Swapping side chains in a nanobody against an S100-A6-like protein

The target was the S100-A6-like protein of Amia calva, with this sequence: MSLTDAVRIVSEVFKKYASEDQQKDTLSPDELKKLLKAECSKKGTDCSSKLSEVMKRLDNNKDGQIDIVEFGTLIGMMAKRM

The starting nanobody, numbered sequentially along its chain, was: QVQLQESGGGLVQAGGSLRLSCAKSGRSSRLFAMGWFRQAPGKEREFVAAIRGFSGATNYADSVKGRFTILRDKGMNTAYLQMNSLEPEDTAVYYCAAIRGSEYTASNVAFWGQGTQVTVSS

Computed backbone of the complex, before any changes:
């Protein structure tokens, strides 16, 4: 496992859920919720408590698209609790 | 459609201050940021400042860092540009911008205001 692999995976997951018909370089709050639910269903992760904290932030901040840098900050929040 | 209404422009002496306001009205969705661009006579419209809707993070052109501050109220419904220590080189038409993309270029601006003149006398 390498940092290059981690960067690639983050970029690929972000792009997978970004809207095809709209802004491809940003996620809406709803798209990010979909991303988190789908990716947290994978085996071997303790997503429930980490997911609820991020979901609360998304519910409290409904404005504005999210770019990959802001996505990375949210990932860092989740990683901090592991 | 989104409508943007600027206010606060005018004439000021060098070293002075002005505060621009931009009210956003109408139905809006999927905006990344609110910001300001400016255009001096004979020059291209250039980025000045932006504030992100989600994080509230700010970005500034190098020429205005430390002198200008962008603020927002009620998410992205109102944006302000506090301009301090104004110089004659700041003279331009200032445009409020509703930005849809993550790069602060004119091509990523979804909606423009009509512009407000700022004139800084020496």
């Amino acid at each position: 496992m390498s940092l290059t692999d981690a960067v690639r995976i983050v970029s690929e997951v972000f792009k997978k859920y970004a809207s095809e018909d709209q802004q491809k370089d940003t996620l809406s709050p709803d798209e990010l919720k979909k991303l988190l639910k789908a990716e947290c269903s994978k085996k071997g992760t303790d997503c429930s408590s980490k997911l609820s904290e991020v979901m609360k932030r998304l519910d409290n901040n409904k404005d504005g698209q999210i770019d990959i840098v802001e996505f990375g900050t949210l990932i860092g929040m989740m990683a901090k609790r592991m | 459609q989104v409508q943007l209404q600027e206010s606060g422009g005018g004439l000021v002496q060098a070293g002075g201050s002005l505060r621009l306001s931009c009210a956003k009205s109408g139905r809006s969705s999927r905006l990344f940021a609110m910001g300001w661009f400016r255009q001096a006579p004979g020059k291209e419209r250039e980025f000045v400042a932006a504030i992100r809707g989600f994080s509230g993070a700010t970005n500034y052109a190098d020429s205005v860092k430390g002198r200008f501050t962008i603020l927002r109220d009620k998410g992205m419904n109102t944006a302000y540009l506090q301009m301090n220590s104004l110089e004659p080189e700041d003279t331009a038409v200032y445009y409020c911008a509703a930005i849809r993309g993550s790069e602060y270029t004119a091509s990523n601006v979804a909606f423009w205001g009509q512009g407000t003149q700022v004139t800084v006398s020496s």

All structures and binding effects described here came from computation, and none was measured.

The first mutant, R52K in CDR2, was predicted to improve binding. The nanobody's Arg52 had formed salt bridges with the target's Asp67 and Glu70. Lysine kept the bridge to Asp67 and packed against Glu70. Losing a salt bridge does not explain a gain, though the slimmer charged group may have fitted this acidic patch more easily. This mutant became the reference.

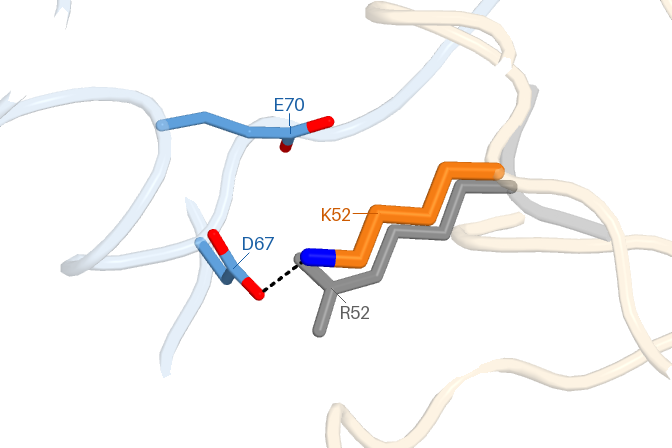
R52K beside the target's Asp67 and Glu70, with the old side chain gray, the new one orange and target residues blue. Here and below, any dashes link polar atoms that lie close in one sampled model; the text goes by what most predictions agree on, which may be fewer bonds.

N108H, in CDR3, left predicted binding about the same. Asparagine had only grazed the target's Gln23, and histidine found no lasting partner, so little seemed to be at stake. The reference kept Asn108.

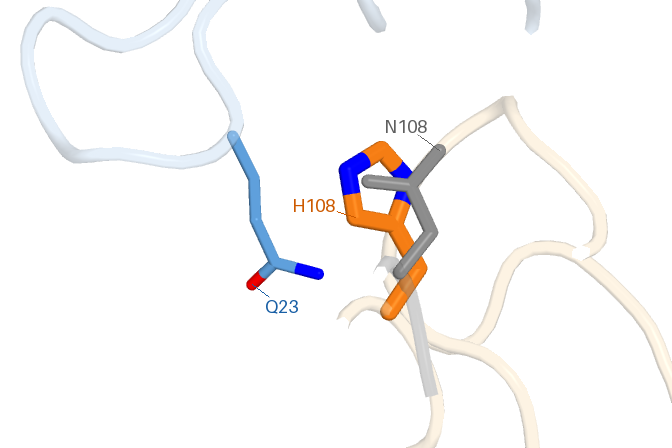
N108H near the target's Gln23.

R100W, also in CDR3, was predicted to impair binding severely, and the mutant could not be placed reliably on the target. In the reference, Arg100 only brushed the target's Thr26, too little to explain such a loss. A flexible, positive side chain may suit the polar target loop nearby better than a rigid ring does. Arginine stayed.

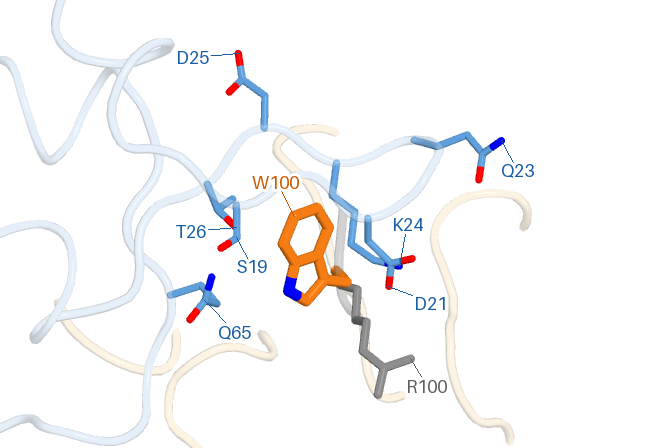
R100W laid onto the earlier design's pose, by the target's Asp21, Gln23, Lys24, Asp25 and Thr26.

The CDR2 swap S55V was also expected to impair binding greatly. Ser55 packed against the target's helical Glu70 and hydrogen-bonded to it through both backbone and side chain. Valine has no hydroxyl to offer a carboxylate, which may be why no dependable pose emerged. The swap was dropped.

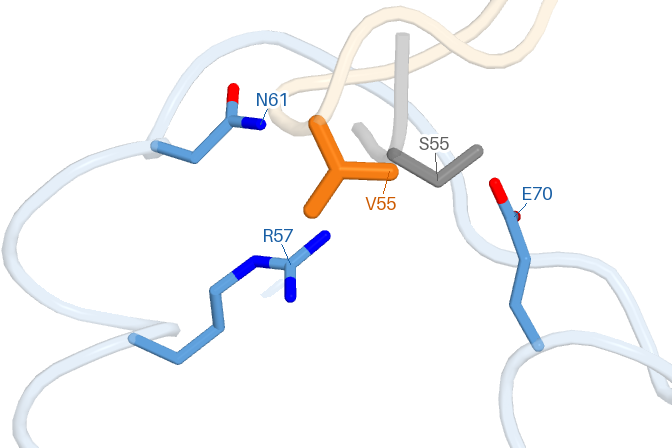
S55V laid onto the earlier design's pose, near the target's Arg57, Asn61 and Glu70.

In CDR1, F32Y was predicted to impair binding. Phe32 rested on the target's Gln65 and Asp67. Tyrosine kept those contacts, reached Thr26 and added a hydrogen bond to Asp67, but the nanobody's Lys52 stopped packing against Glu70. Perhaps the hydroxyl disturbed the lysine, which shared Asp67 with it. A new hydrogen bond did not guarantee a gain, and phenylalanine remained.

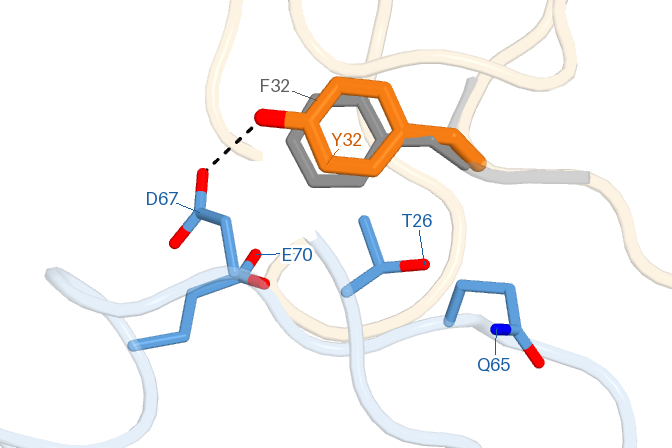
F32Y among the target's Thr26, Gln65, Asp67 and Glu70.

For S55P, the prediction was sharply impaired binding, with no trustworthy pose. Proline lacks both a hydroxyl and a backbone NH, so it could donate neither of the hydrogen bonds that serine made to the target's Glu70. It may also have bent CDR2 out of shape. Serine was retained.

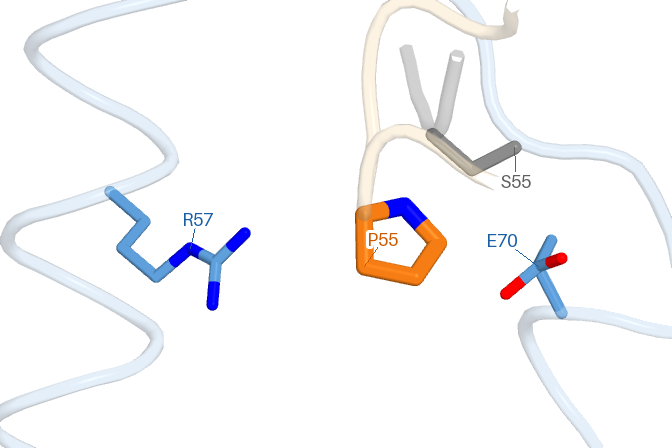
S55P next to the target's Arg57 and Glu70.

K52N was predicted to impair binding heavily, leaving the nanobody's position uncertain. Lysine had bridged to the target's Asp67 and lain against Glu70. Asparagine is polar but short and neutral, so it probably lacked the reach and charge that these acids called for. The reference kept lysine.

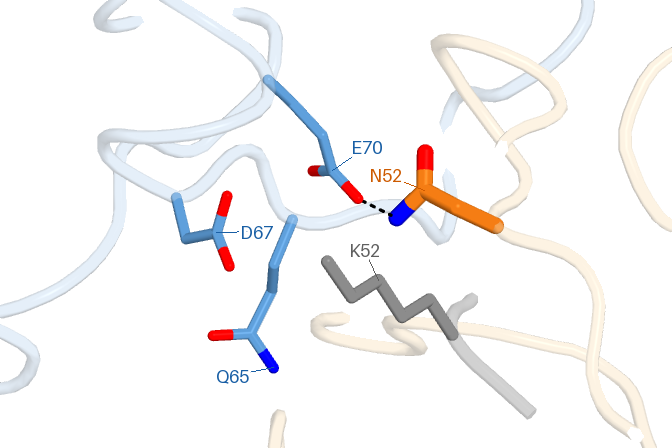
K52N with the target's Gln65, Asp67 and Glu70.

With R100P, computed binding was badly impaired and no convincing complex formed. Arginine's faint contact with the target's Thr26 again offered little explanation. Proline, like tryptophan, removed a positive charge, and either might have reshaped CDR3. The swap was discarded.

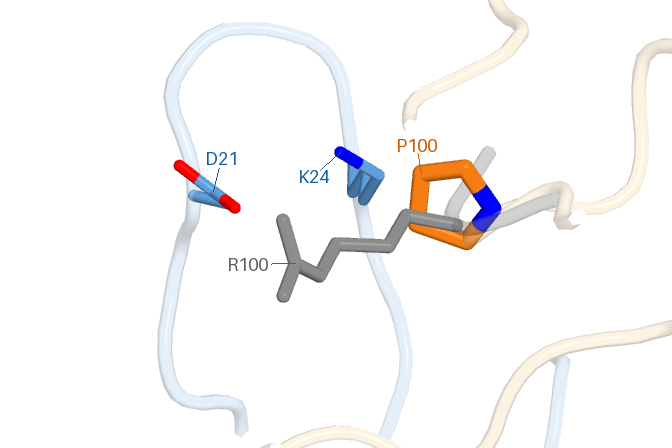
R100P laid onto the earlier design's pose, near the target's Asp21 and Lys24.

R30V, in CDR1, was predicted to impair binding. Arg30 had made a salt bridge with the target's Glu31, hydrogen-bonded to Ser19 and packed on Gln65. Valine managed only a light touch on Gln65. The nanobody still found a pose, but apparently missed the long, charged side chain, so arginine stayed.

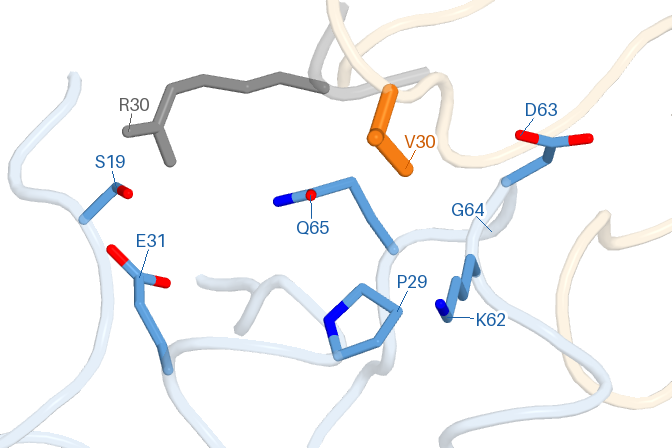
R30V with the target's Ser19, Glu31 and Gln65 and their neighbors.

Impaired binding was likewise the prediction for R30Y. Tyrosine just skimmed the target's Asp21 and Gln65, and replaced neither the salt bridge to Glu31 nor the hydrogen bond to Ser19. Together with valine, it suggested that charge mattered more here than bulk. The reference was unchanged.

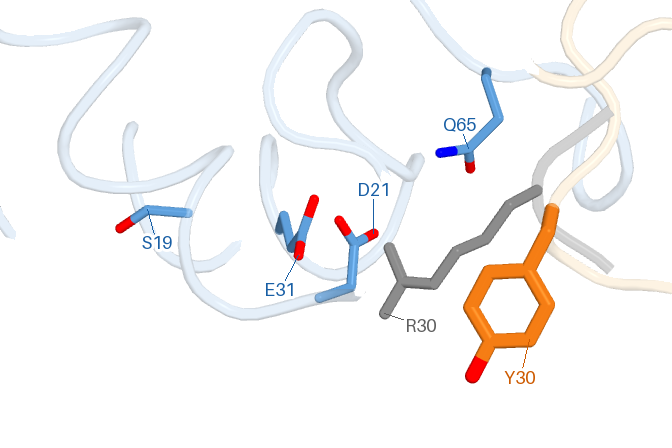
R30Y near the target's Ser19, Asp21, Glu31 and Gln65.

F54E, in CDR2, was expected to impair binding drastically, and the mutant had no reliable pose. Phe54 had nestled among the target's helical Arg57, Leu58, Glu70 and Leu74 and its loop residues Asn61, Gly64 and Ile66. Glutamate would bring a negative charge into a partly hydrophobic pocket, close to another acid, and that probably cost too much. The ring was kept.

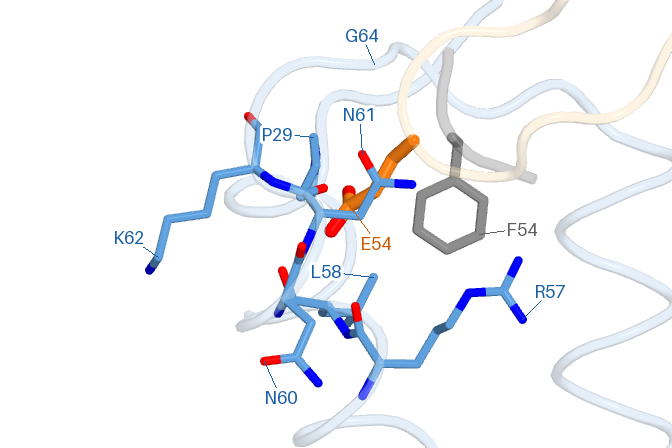
F54E laid onto the earlier design's pose, among target residues including Arg57, Leu58, Asn61 and Gly64.

The CDR1 swap L31E came with a large predicted impairment of binding and no settled pose. The nanobody's Leu31 had hydrogen-bonded to the target's Gln65, backbone to backbone. Glutamate could in principle do the same, so that contact alone did not account for the result. Repulsion from the target's nearby Asp63 was one possibility. Leucine remained.

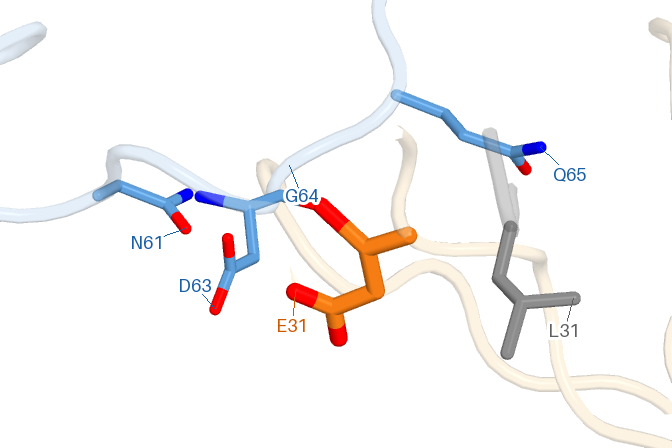
L31E beside the target's Asn61, Asp63, Gly64 and Gln65.

S55I was predicted to impair binding severely, again without a credible pose. Like valine, isoleucine put a branched hydrocarbon where serine's hydroxyl had bonded to the target's Glu70. More hydrophobic surface was apparently no substitute for that bond, and serine stayed.

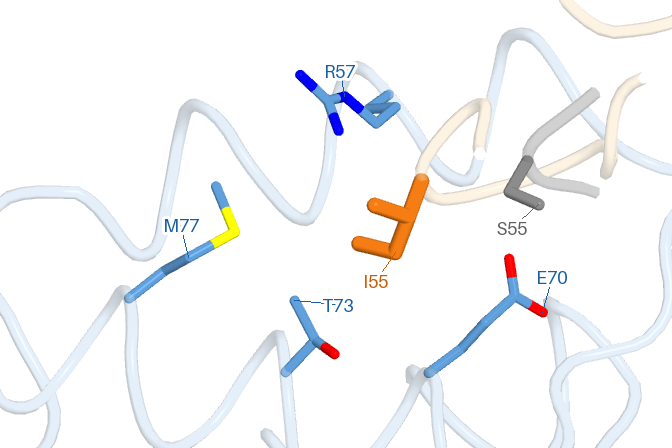
S55I near the target's Arg57, Glu70, Thr73 and Met77.

G53L, in CDR2, was predicted to improve binding. Glycine had lightly touched the target's Asn61 and Gly64, and leucine extended those slight contacts to Asp63. So small a difference did not fully explain the gain. Leucine may have covered a little more of the target loop, or made CDR2 less floppy. This mutant, carrying Lys52 and Leu53, became the reference.

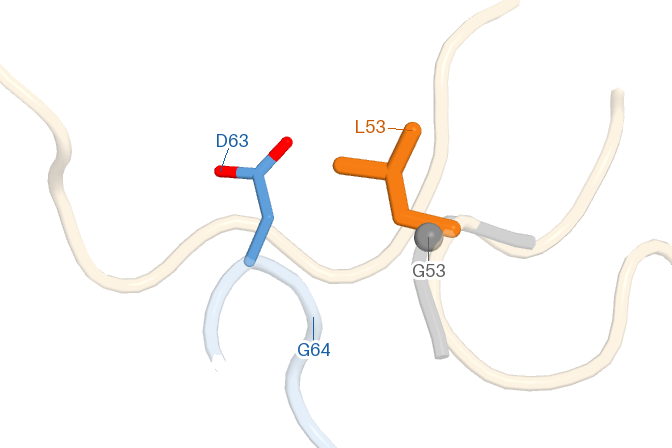
G53L against the target's Asp63 and Gly64.

Under S55H, modelled binding was greatly impaired, and the pose became uncertain. Histidine can donate a hydrogen bond, yet it did not stand in for serine at the target's Glu70. All four replacements were bulkier than serine and lacked its hydroxyl, which suggested a need for both small size and a well-placed donor. The swap was set aside.

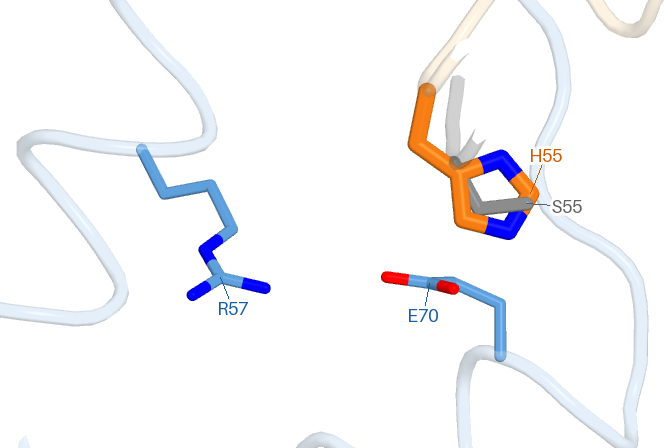
S55H beside the target's Arg57 and Glu70.

F54W was predicted to improve binding. Tryptophan preserved phenylalanine's packing on the target's Leu58, Asn61, Ile66, Glu70 and Leu74, along with its backbone hydrogen bond to Asn61. It also packed on Arg57 in place of Gly64, hydrogen-bonded through its side chain to the backbone of Asn61, and made a backbone-to-backbone bond with Asp63. The indole probably suited the pocket by combining a broad hydrophobic face with an NH donor. Elsewhere, the nanobody's Arg30 lost its packing on the target's Asp21, and Arg100 lost its backbone hydrogen bond to the target's Gln23. Even so, Trp54 joined Lys52 and Leu53 in the new reference.

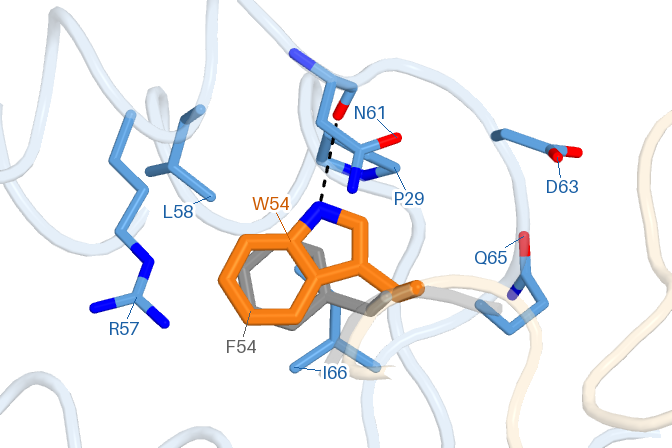
F54W among target residues including Arg57, Leu58, Asn61, Asp63 and Ile66.

K52V was expected to impair binding sharply, and no believable pose was found. Valine could not reproduce lysine's salt bridge to the target's Asp67, and was probably too short to lie along Glu70. Polar asparagine had fared poorly too, pointing to a need for a long, positive side chain. Lysine was retained.

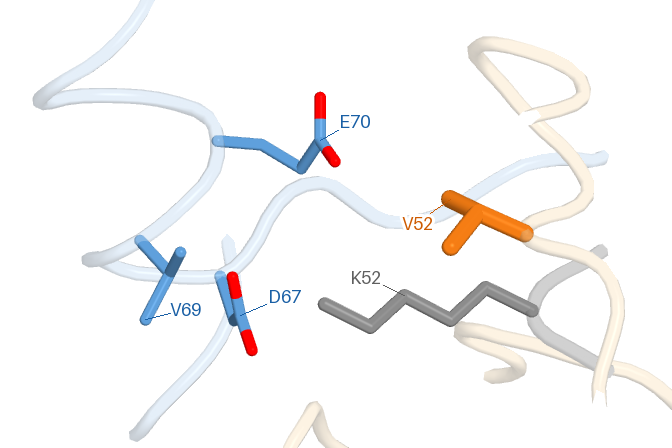
K52V with the target's Asp67, Val69 and Glu70.

S29N, in CDR1, made no appreciable difference to predicted binding. Serine had grazed the target's Gln65, while asparagine held no steady contact. The nanobody's Arg100 gained packing against the target's Gln23, without evident benefit. The reference kept Ser29.

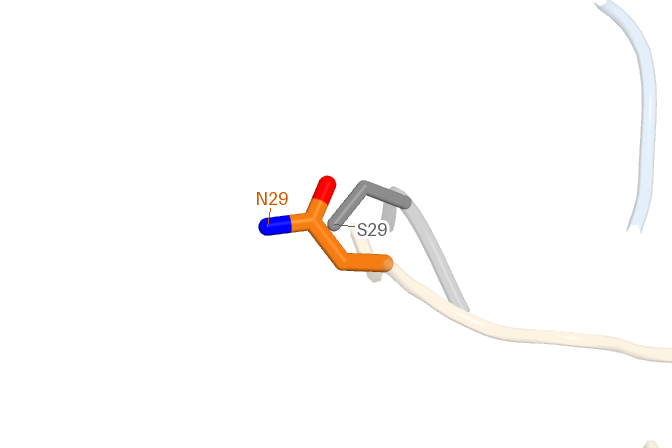
S29N, with no target residue close enough to be drawn.

The best design overall thus carried R52K, G53L and F54W, all in CDR2. It was predicted to bind far better than the starting nanobody, with moderate confidence in its modelled interface.

Its sequence was: QVQLQESGGGLVQAGGSLRLSCAKSGRSSRLFAMGWFRQAPGKEREFVAAIKLWSGATNYADSVKGRFTILRDKGMNTAYLQMNSLEPEDTAVYYCAAIRGSEYTASNVAFWGQGTQVTVSS

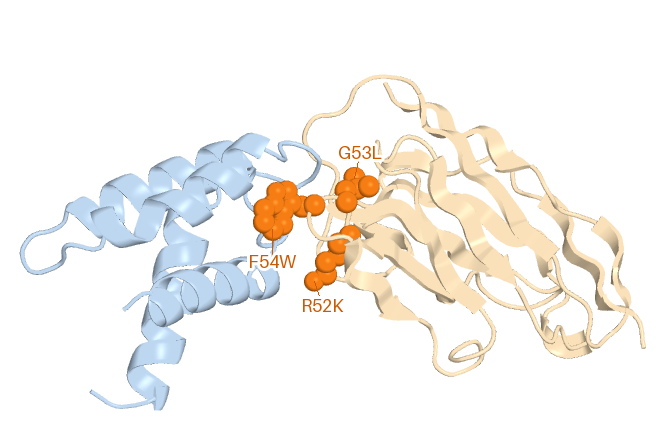
The whole final complex, with the target pale blue, the nanobody pale orange and the side chains changed by R52K, G53L and F54W as orange spheres.

So what did this target want from a binder? Above all, the predictions favored a CDR2 fitted to the target's surface from Arg57 to Leu74. They favored a large aromatic at nanobody position 54, preferably tryptophan, to pack against the target's Leu58, Ile66 and Leu74 and hydrogen-bond to Asn61. The target's Asp67 and Glu70 were best met by a long, positive side chain at 52, with lysine ahead of arginine, and by the small hydroxyl of serine at 55. Leucine at 53 was preferred to glycine, lying against the target's Asp63 and Gly64.

In CDR1, the predictions favored Arg30 for its salt bridge to the target's Glu31, Leu31 with its backbone bonded to the target's Gln65, and Phe32 over the target's Thr26, Gln65 and Asp67. In CDR3 they favored keeping Arg100, despite its sparse contacts, while the swaps tried at 29 and 108 hardly mattered. They argued against glutamate at nanobody positions 31 and 54, tyrosine at 32, bulkier replacements for Ser55, and neutral replacements for the positive side chains at 30, 52 and 100.